# Fitting a nanobody to a NUDIX hydrolase, one edit at a time

The surface this nanobody covered, on a NUDIX hydrolase from Cyanophyceae, was a patchwork. It included a helix bearing both nonpolar side chains and glutamines, a loop with a tyrosine, another loop rich in aspartate, and parts of several strands.

The target sequence, possibly one domain of a larger protein: MPIQVAIAILCQDNQFLMQLRDNIPEIIYPGHWAFFGGHLELEEPPAAAVRRELAEEIGHVPSQLSLFKSYDDDHVIRHVFYAPLTVSIDALELNEGWDMGFFTLEDVHRGDRYSERAGKVCPLGALHQQILLDFWEHNRLLG

The starting nanobody: EVQLVESGGGLVQAGGSLRLSCVASGITVENNEIAWYRQPPGNERDWVATIYGQLSSYADSVKGRFTVSRDNAKNTLYLQMNSLEPEDTATYYCWDVGRQIWGQGTLVTVSS

Predicted structure:
């Protein structure tokens, strides 16, 4: 059975909210910016998984989440959802990870962003960078 | 099973060049996100570079000096290291990001 994950593109003001993952070797993307989300539980629909993970990770679930695309490689299926983020970042609780922050399109193209909490520039996971570039191309009128 | 095998490490003078190889089996380098990390003696592993599709990215400390590339026919990833400095001394690992699988590492020593 392939590993299945559900992740979210959270949009606000033509920017994308990303999580900086803890810099520990046992996790995926250590010390990298990545999407919020996580593994599907047994028989869990992808939409339910992404809602559960957002509630756990930032204490907020957007009212509308839409499937953008599922990315399938040899071992992992990634279900990518998107939603407008209608609350201020100050209203969110970062319950997992090192930092969170908005990426502008320029940040996405550059593939990194400074993190105040880490005190340094941290890279964006390359697969997640590609997903954002794919999303921007498909939905470039989102404002 | 998935395996990553690094090679090409060795002793090199500062200012020199070296090319590391990472041969993959059980996955294709073309379709997967693979990174190079390095671990300086007595220190934690640091990200060096990543390649996925048409995208590559580099840590600030190596930009302009290191280039990651792949040869899909040989299922091999390369790290070309130019203008090497003593601070580049480390064990270099390739890493399959999605599967969290490390290679055994290859030691690079840069002498002043």
């Amino acid at each position: 059975m392939p590993i299945q994950v559900a992740i979210a593109i959270l949009c606000q003001d033509n920017q994308f909210l990303m999580q900086l993952r803890d810099n520990i070797p046992e996790i995926i993307y250590p010390g990298h910016w990545a999407f919020f989300g996580g593994h599907l539980e047994l028989e869990e629909p992808p939409a339910a998984a992404v809602r559960r993970e957002l509630a756990e990770e930032i204490g907020h679930v957007p009212s509308q989440l839409s499937l953008f695309k599922s990315y399938d490689d040899d071992h992992v299926i990634r279900h990518v959802f998107y939603a407008p983020l209608t609350v201020s970042i100050d209203a969110l609780e970062l319950n997992e990870g090192w930092d969170m922050g908005f990426f502008t399109l320029e940040d996405v193209h550059r593939g990194d962003r400074y993190s105040e909490r880490a005190g340094k520039v941290c890279p964006l996971g390359a697969l997640h960078q590609q997903i954002l570039l794919d999303f921007w191309e498909h939905n470039r009128l989102l404002g | 099973e998935v395996q990553l095998v690094e090679s090409g490490g060795g002793l090199v003078q500062a200012g020199g060049s070296l090319r590391l190889s990472c041969v993959a089996s059980g996955i294709t380098v073309e379709n997967n996100e693979i990174a190079w990390y390095r671990q300086p003696p007595g220190n934690e592993r640091d990200w060096v570079a990543t390649i996925y599709g048409q995208l590559s990215s580099y840590a600030d400390s190596v930009k302009g000096r290191f280039t990651v590339s792949r040869d899909n026919a040989k299922n091999t990833l390369y790290l070309q290291m130019n203008s090497l400095e003593p601070e580049d001394t480390a064990t270099y690992y390739c890493w399959d990001v999605g599967r969290q699988i490390w290679g055994q590492g290859t030691l690079v020593t840069v002498s002043s």

Residues are numbered sequentially along each chain, not by an antibody scheme. Each step made one edit to the parent, meaning the best design up to that point. All structures and outcomes here were computed, and none was tested in the lab.

## Step 1: G98L

The binder's G98, in CDR3, lay at the edge of contact with the target's I28, V76 and R78. With leucine there, the predicted interaction suffered, and the edit was dropped. The variant could not be placed reliably, perhaps because leucine needed more room than the site offered.

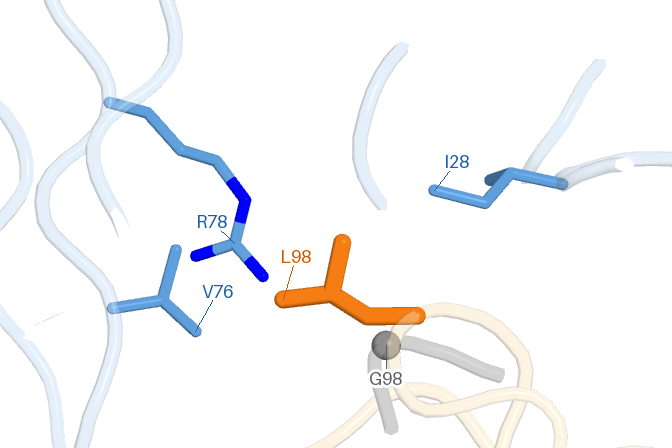
G98L beside target I28, V76 and R78, with the old residue in gray, the new one in orange and the target's residues in blue. These views use one predicted model apiece and draw its polar contacts as dashes; the description keeps to bonds found in a majority of the models.

## Step 2: E33W

In CDR1, the binder's E33 hydrogen-bonded to target Y29 and to the backbone of A126 and L127, resting against each. Taken alone, the E33W variant was predicted to bind far less tightly than the parent, which was kept. No dependable pose emerged. Tryptophan is bulky and cannot accept hydrogen bonds as glutamate does, which probably broke this network.

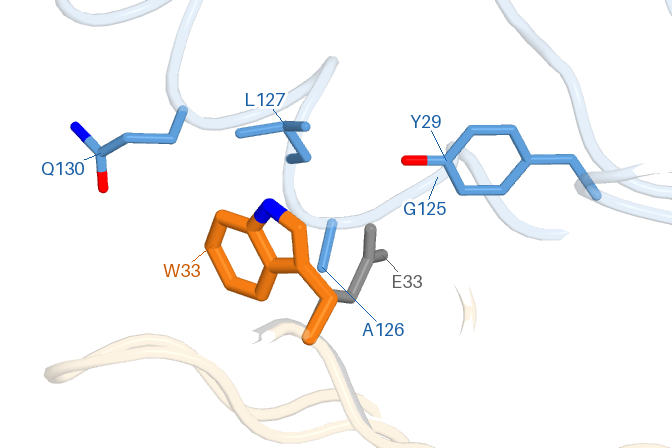
E33W, laid onto the parent's pose, with target Y29, A126 and L127.

## Step 3: T28Y

The binder's T28, also in CDR1, only grazed target D74. The T28Y variant's modelled grip was looser than before, so threonine stayed. The variant's placement was uncertain, and so faint an original contact did not explain the loss.

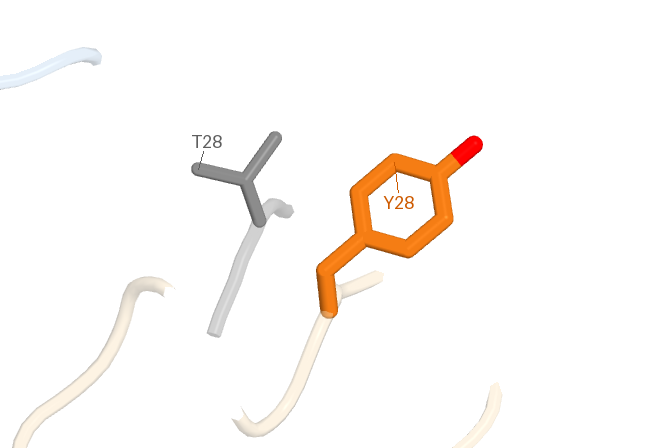
T28Y, with no target residue close enough to be drawn.

## Step 4: R99N

The binder's R99, in CDR3, lay against target H75 and hydrogen-bonded to it. In simulations of the complex, the R99N variant was predicted to bind less favorably than the parent, and it was set aside. It had no trustworthy pose, but asparagine may have been too short to replace arginine's contacts.

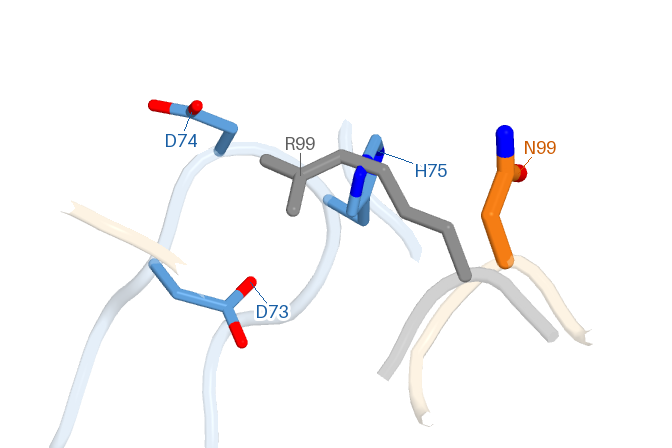
R99N near target D73, D74 and H75.

## Step 5: E33D

This edit shortened the binder's E33, the partner of target Y29, A126 and L127, by one carbon while keeping its charge. The predicted interaction suffered badly, and the parent stood. As with tryptophan, the variant could not be positioned with confidence. Negative charge alone was apparently not enough, and glutamate's reach probably mattered too.

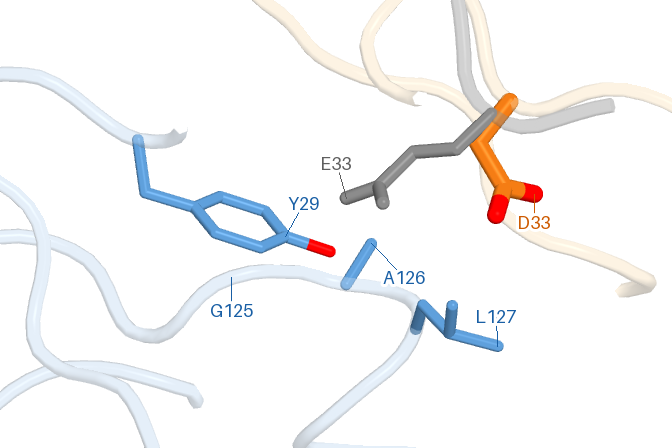
E33D, laid onto the parent's pose, with target Y29, A126 and L127.

## Step 6: L55V

In CDR2, the binder's L55 leaned on Q129, Q130 and L133 of the target helix. On its own, the L55V variant was expected to bind about as tightly as the parent, and it was not adopted.

Valine touched target A126 instead of L133 and kept both glutamines. The backbone of binder Q54 gained a hydrogen bond to target Q130, while binder E33 lost its packing with A126 and binder Q100 its bond to the target's E26 backbone. These changes may have cancelled out.

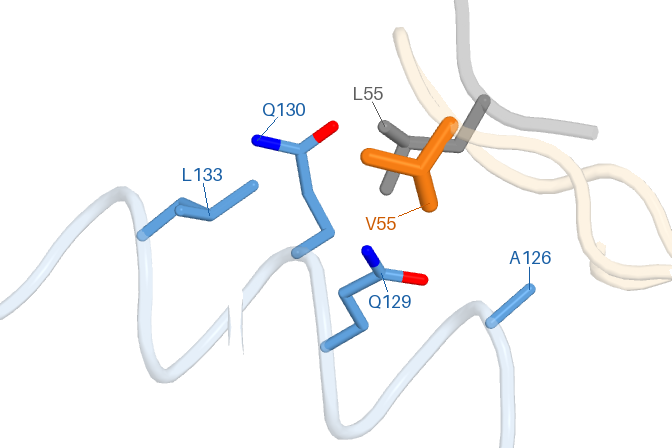
L55V against target A126, Q129, Q130 and L133.

## Step 7: L55S

The same leucine, still against target Q129, Q130 and L133, next became serine. This variant's predicted grip was far tighter than before, and it became the parent.

Serine nestled against target A126, Q129 and Q130, hydrogen-bonded to both glutamines, and also bonded to Q130 through its own backbone. Binder Q54 gained the bond seen with valine, and binder R99 bonded to the target's D73 backbone. Binder E33 lost its hold on target A126, and binder Q100 its bond to E26. Since valine had also shrunk the side chain without benefit, the likely difference was serine's hydroxyl, a natural partner for glutamine amides.

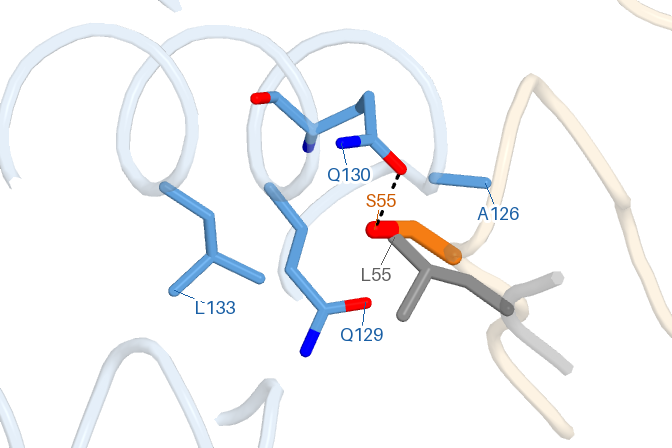
L55S against target A126, Q129, Q130 and L133.

## Step 8: S56R

Next door, the binder's S56 just brushed target A126 and Q129. In simulations, the S56R variant was computed to bind about as favorably as the parent, and it was not carried forward. Arginine skimmed the same residues, suggesting that this side chain contributed little. A new hydrogen bond from the binder's G98 backbone to target H75 brought no evident advantage.

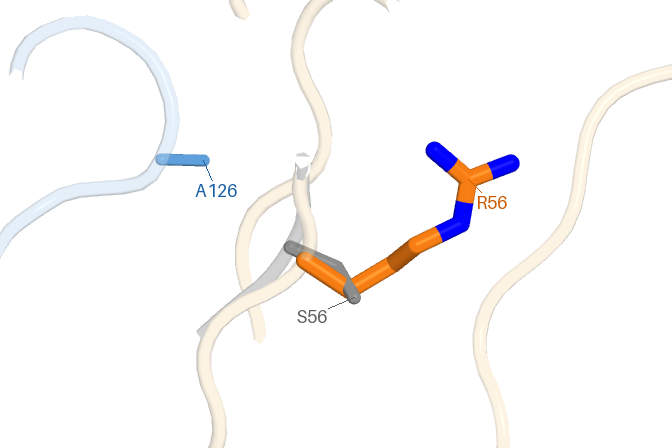
S56R near target A126.

## Step 9: S57F

The binder's S57 made only light contact with target L124, G125 and A126, where a loop led into the helix. The computed interaction with the S57F variant suffered greatly, so serine stayed. No convincing pose was found, possibly because a rigid ring could not fit so near the target's backbone.

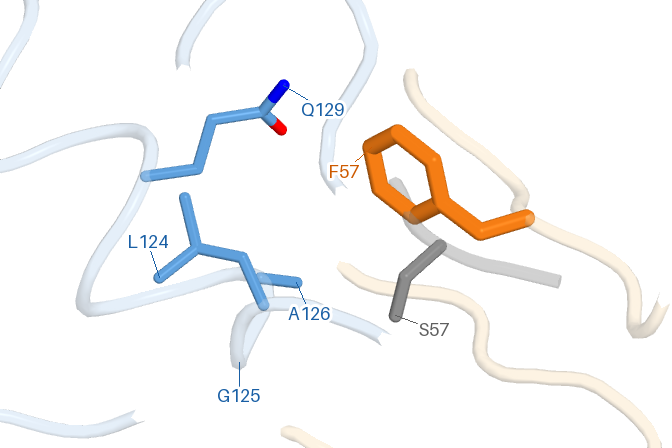
S57F beside target L124, G125, A126 and Q129.

## Step 10: N32K

In CDR1, the binder's N32 scarcely reached target D73. Taken alone, the N32K variant was predicted to bind more tightly than the parent, and the edit was kept alongside L55S.

Lysine lay along target D73 and formed a salt bridge with D74, although binder R99 lost its bond to the D73 backbone. A long, positive side chain plausibly suited this acidic loop better than a short, neutral one.

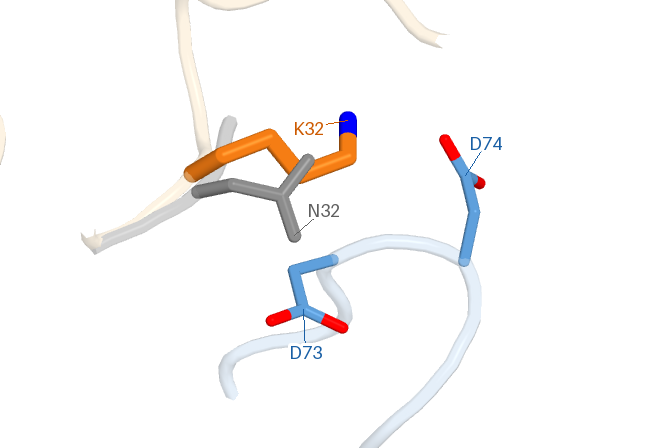
N32K beside target D73 and D74.

## Step 11: S55L

This edit restored leucine in place of the binder's S55, which touched target A126 and hydrogen-bonded to Q129 and Q130. The modelled grip was far looser than before, and serine was retained.

Leucine regained target L133 but made no hydrogen bonds. Binder Q54 also lost its bond to target Q130, and binder T50 its contact with A126. This supported the idea that polar contacts were worth more here than extra nonpolar surface.

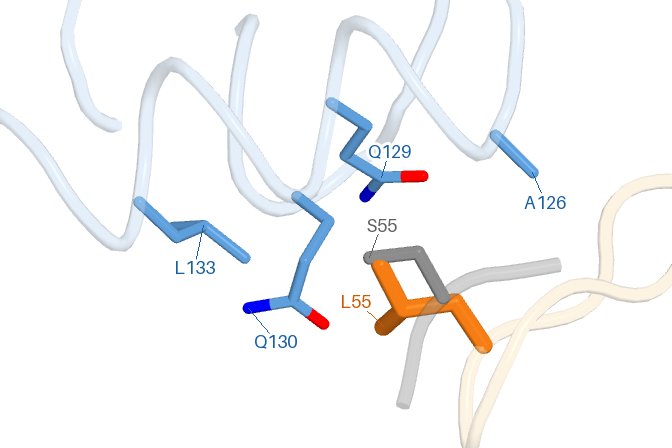
S55L against target A126, Q129, Q130 and L133.

## Step 12: G98S

In the current parent, the binder's G98 made glancing contact with target H75 and V76. In simulations, the G98S variant was predicted to bind more favorably, and it took over as parent.

Serine hydrogen-bonded to target D73 and sat against V76. Binder R99 recovered its bond to the D73 backbone, and binder S55 added one to the backbone of target Q130. Given leucine's result on an earlier parent, this site seemed to suit a small, polar side chain.

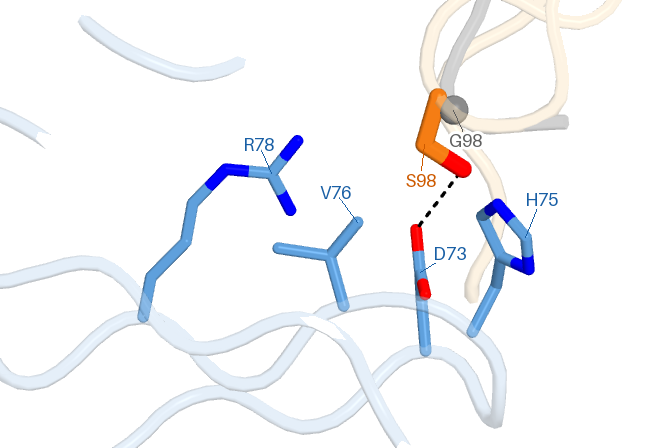
G98S among target D73, H75, V76 and R78.

## Step 13: S57Y

The binder's S57, still just grazing target L124, G125 and A126, became tyrosine. The predicted interaction suffered heavily, and the edit was discarded.

Tyrosine hydrogen-bonded to target Q129, but the nanobody shifted. Binder E33 regained target A126 and binder Y37 bonded to the target's P30 backbone, while binder N31 lost its bond to the D72 backbone and K32 let go of D73 and D74. As with phenylalanine, the ring was probably too large, and making room appeared to cost contacts at the acidic loop.

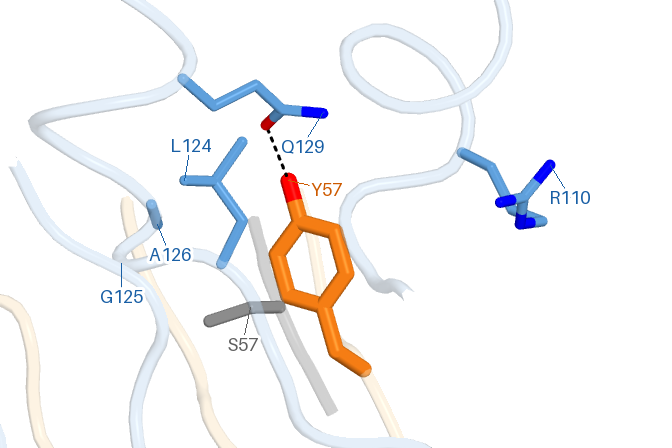
S57Y near target R110, L124, G125, A126 and Q129.

## Step 14: Y52L

The binder's Y52, in CDR2, rested on A126, L127 and Q130 of the target helix. By itself, the Y52L variant was expected to bind far less tightly than the parent, so tyrosine stayed.

Leucine reached only target A126, and the nanobody shifted, with the same gains and losses elsewhere as in step 13. A branched side chain apparently could not cover the helix as the broad ring had.

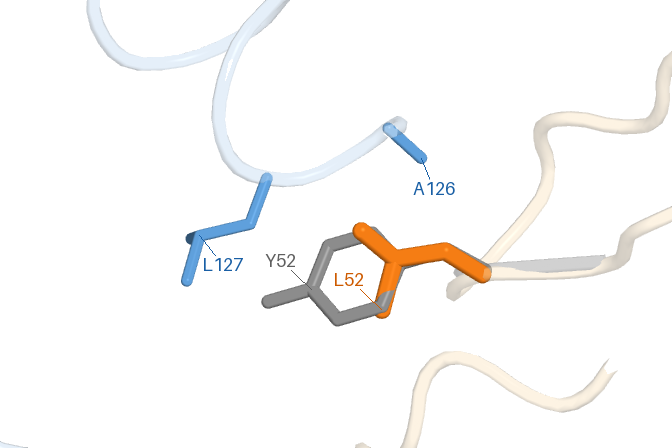
Y52L with target A126 and L127, the parent laid onto the variant's pose.

## Step 15: Y52R

Arginine then replaced the same tyrosine against target A126, L127 and Q130. The computed grip was far looser than before, and the parent was unchanged.

The nanobody adopted a different pose, in which arginine touched target A126 and hydrogen-bonded to the L124 backbone. Neither leucine's greasiness nor arginine's length had substituted for tyrosine, suggesting that its shape mattered.

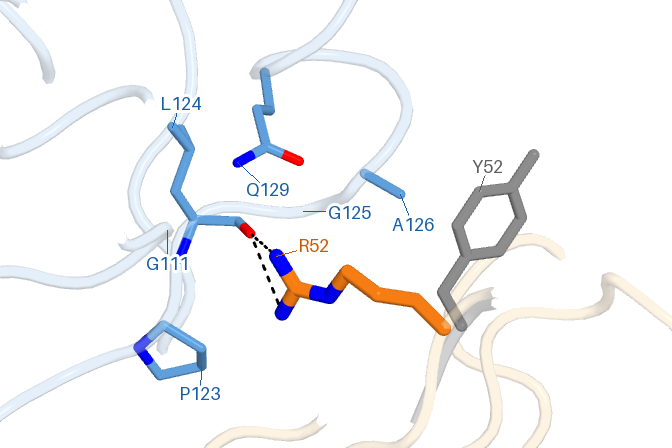
Y52R with target P123, L124, G125 and A126, the parent laid onto the variant's pose.

## Step 16: E33I

The binder's E33 now lay against target Y29 and L127, hydrogen-bonding to the former and to the latter's backbone. In simulations, the E33I variant was predicted to bind less favorably than the parent, and it was dropped.

The pose changed, leaving isoleucine against target Q129, Q130 and L133. Its nonpolar side chain could not make glutamate's hydrogen bonds, which had probably helped to orient the nanobody.

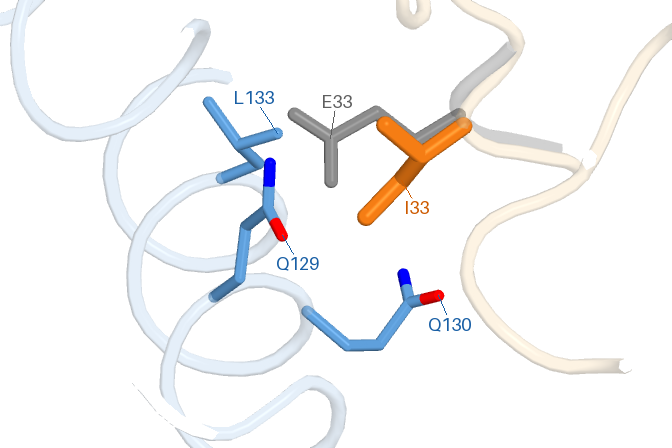
E33I with target Q129, Q130 and L133, the parent laid onto the variant's pose.

## What this target wants from a binder

The best design came from step 12. It carried N32K, L55S and G98S, had a confidently modelled interface, and was predicted to bind far better than the starting nanobody.

Its sequence: EVQLVESGGGLVQAGGSLRLSCVASGITVENKEIAWYRQPPGNERDWVATIYGQSSSYADSVKGRFTVSRDNAKNTLYLQMNSLEPEDTATYYCWDVSRQIWGQGTLVTVSS

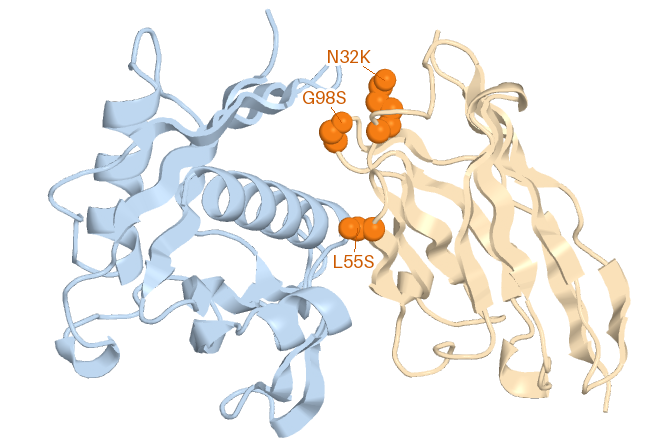
The final complex, with the target in pale blue, the binder in pale orange and the side chains from N32K, L55S and G98S as orange spheres.

At the target helix, the predictions favored a small hydrogen-bonding serine at binder position 55, facing Q129 and Q130, and tyrosine's ring at position 52, covering A126 and L127. At binder position 33 they favored glutamate, long enough to link target Y29 with the L127 backbone. At the acidic loop, they preferred a positive lysine at binder position 32 for target D74 and a small, polar serine at 98 for D73, with arginine kept at 99 against H75. The binder's framework also took part, with W47 on target H32 and P123 and K63 paired with target D112, though neither was edited.

The predictions argued against aromatic rings at binder position 57, leucine at 98, tyrosine at 28, nonpolar side chains at 55, and every replacement tried for E33, Y52 and R99. Overall, they favored giving the target's polar groups well-sized partners while leaving the nanobody's pose undisturbed.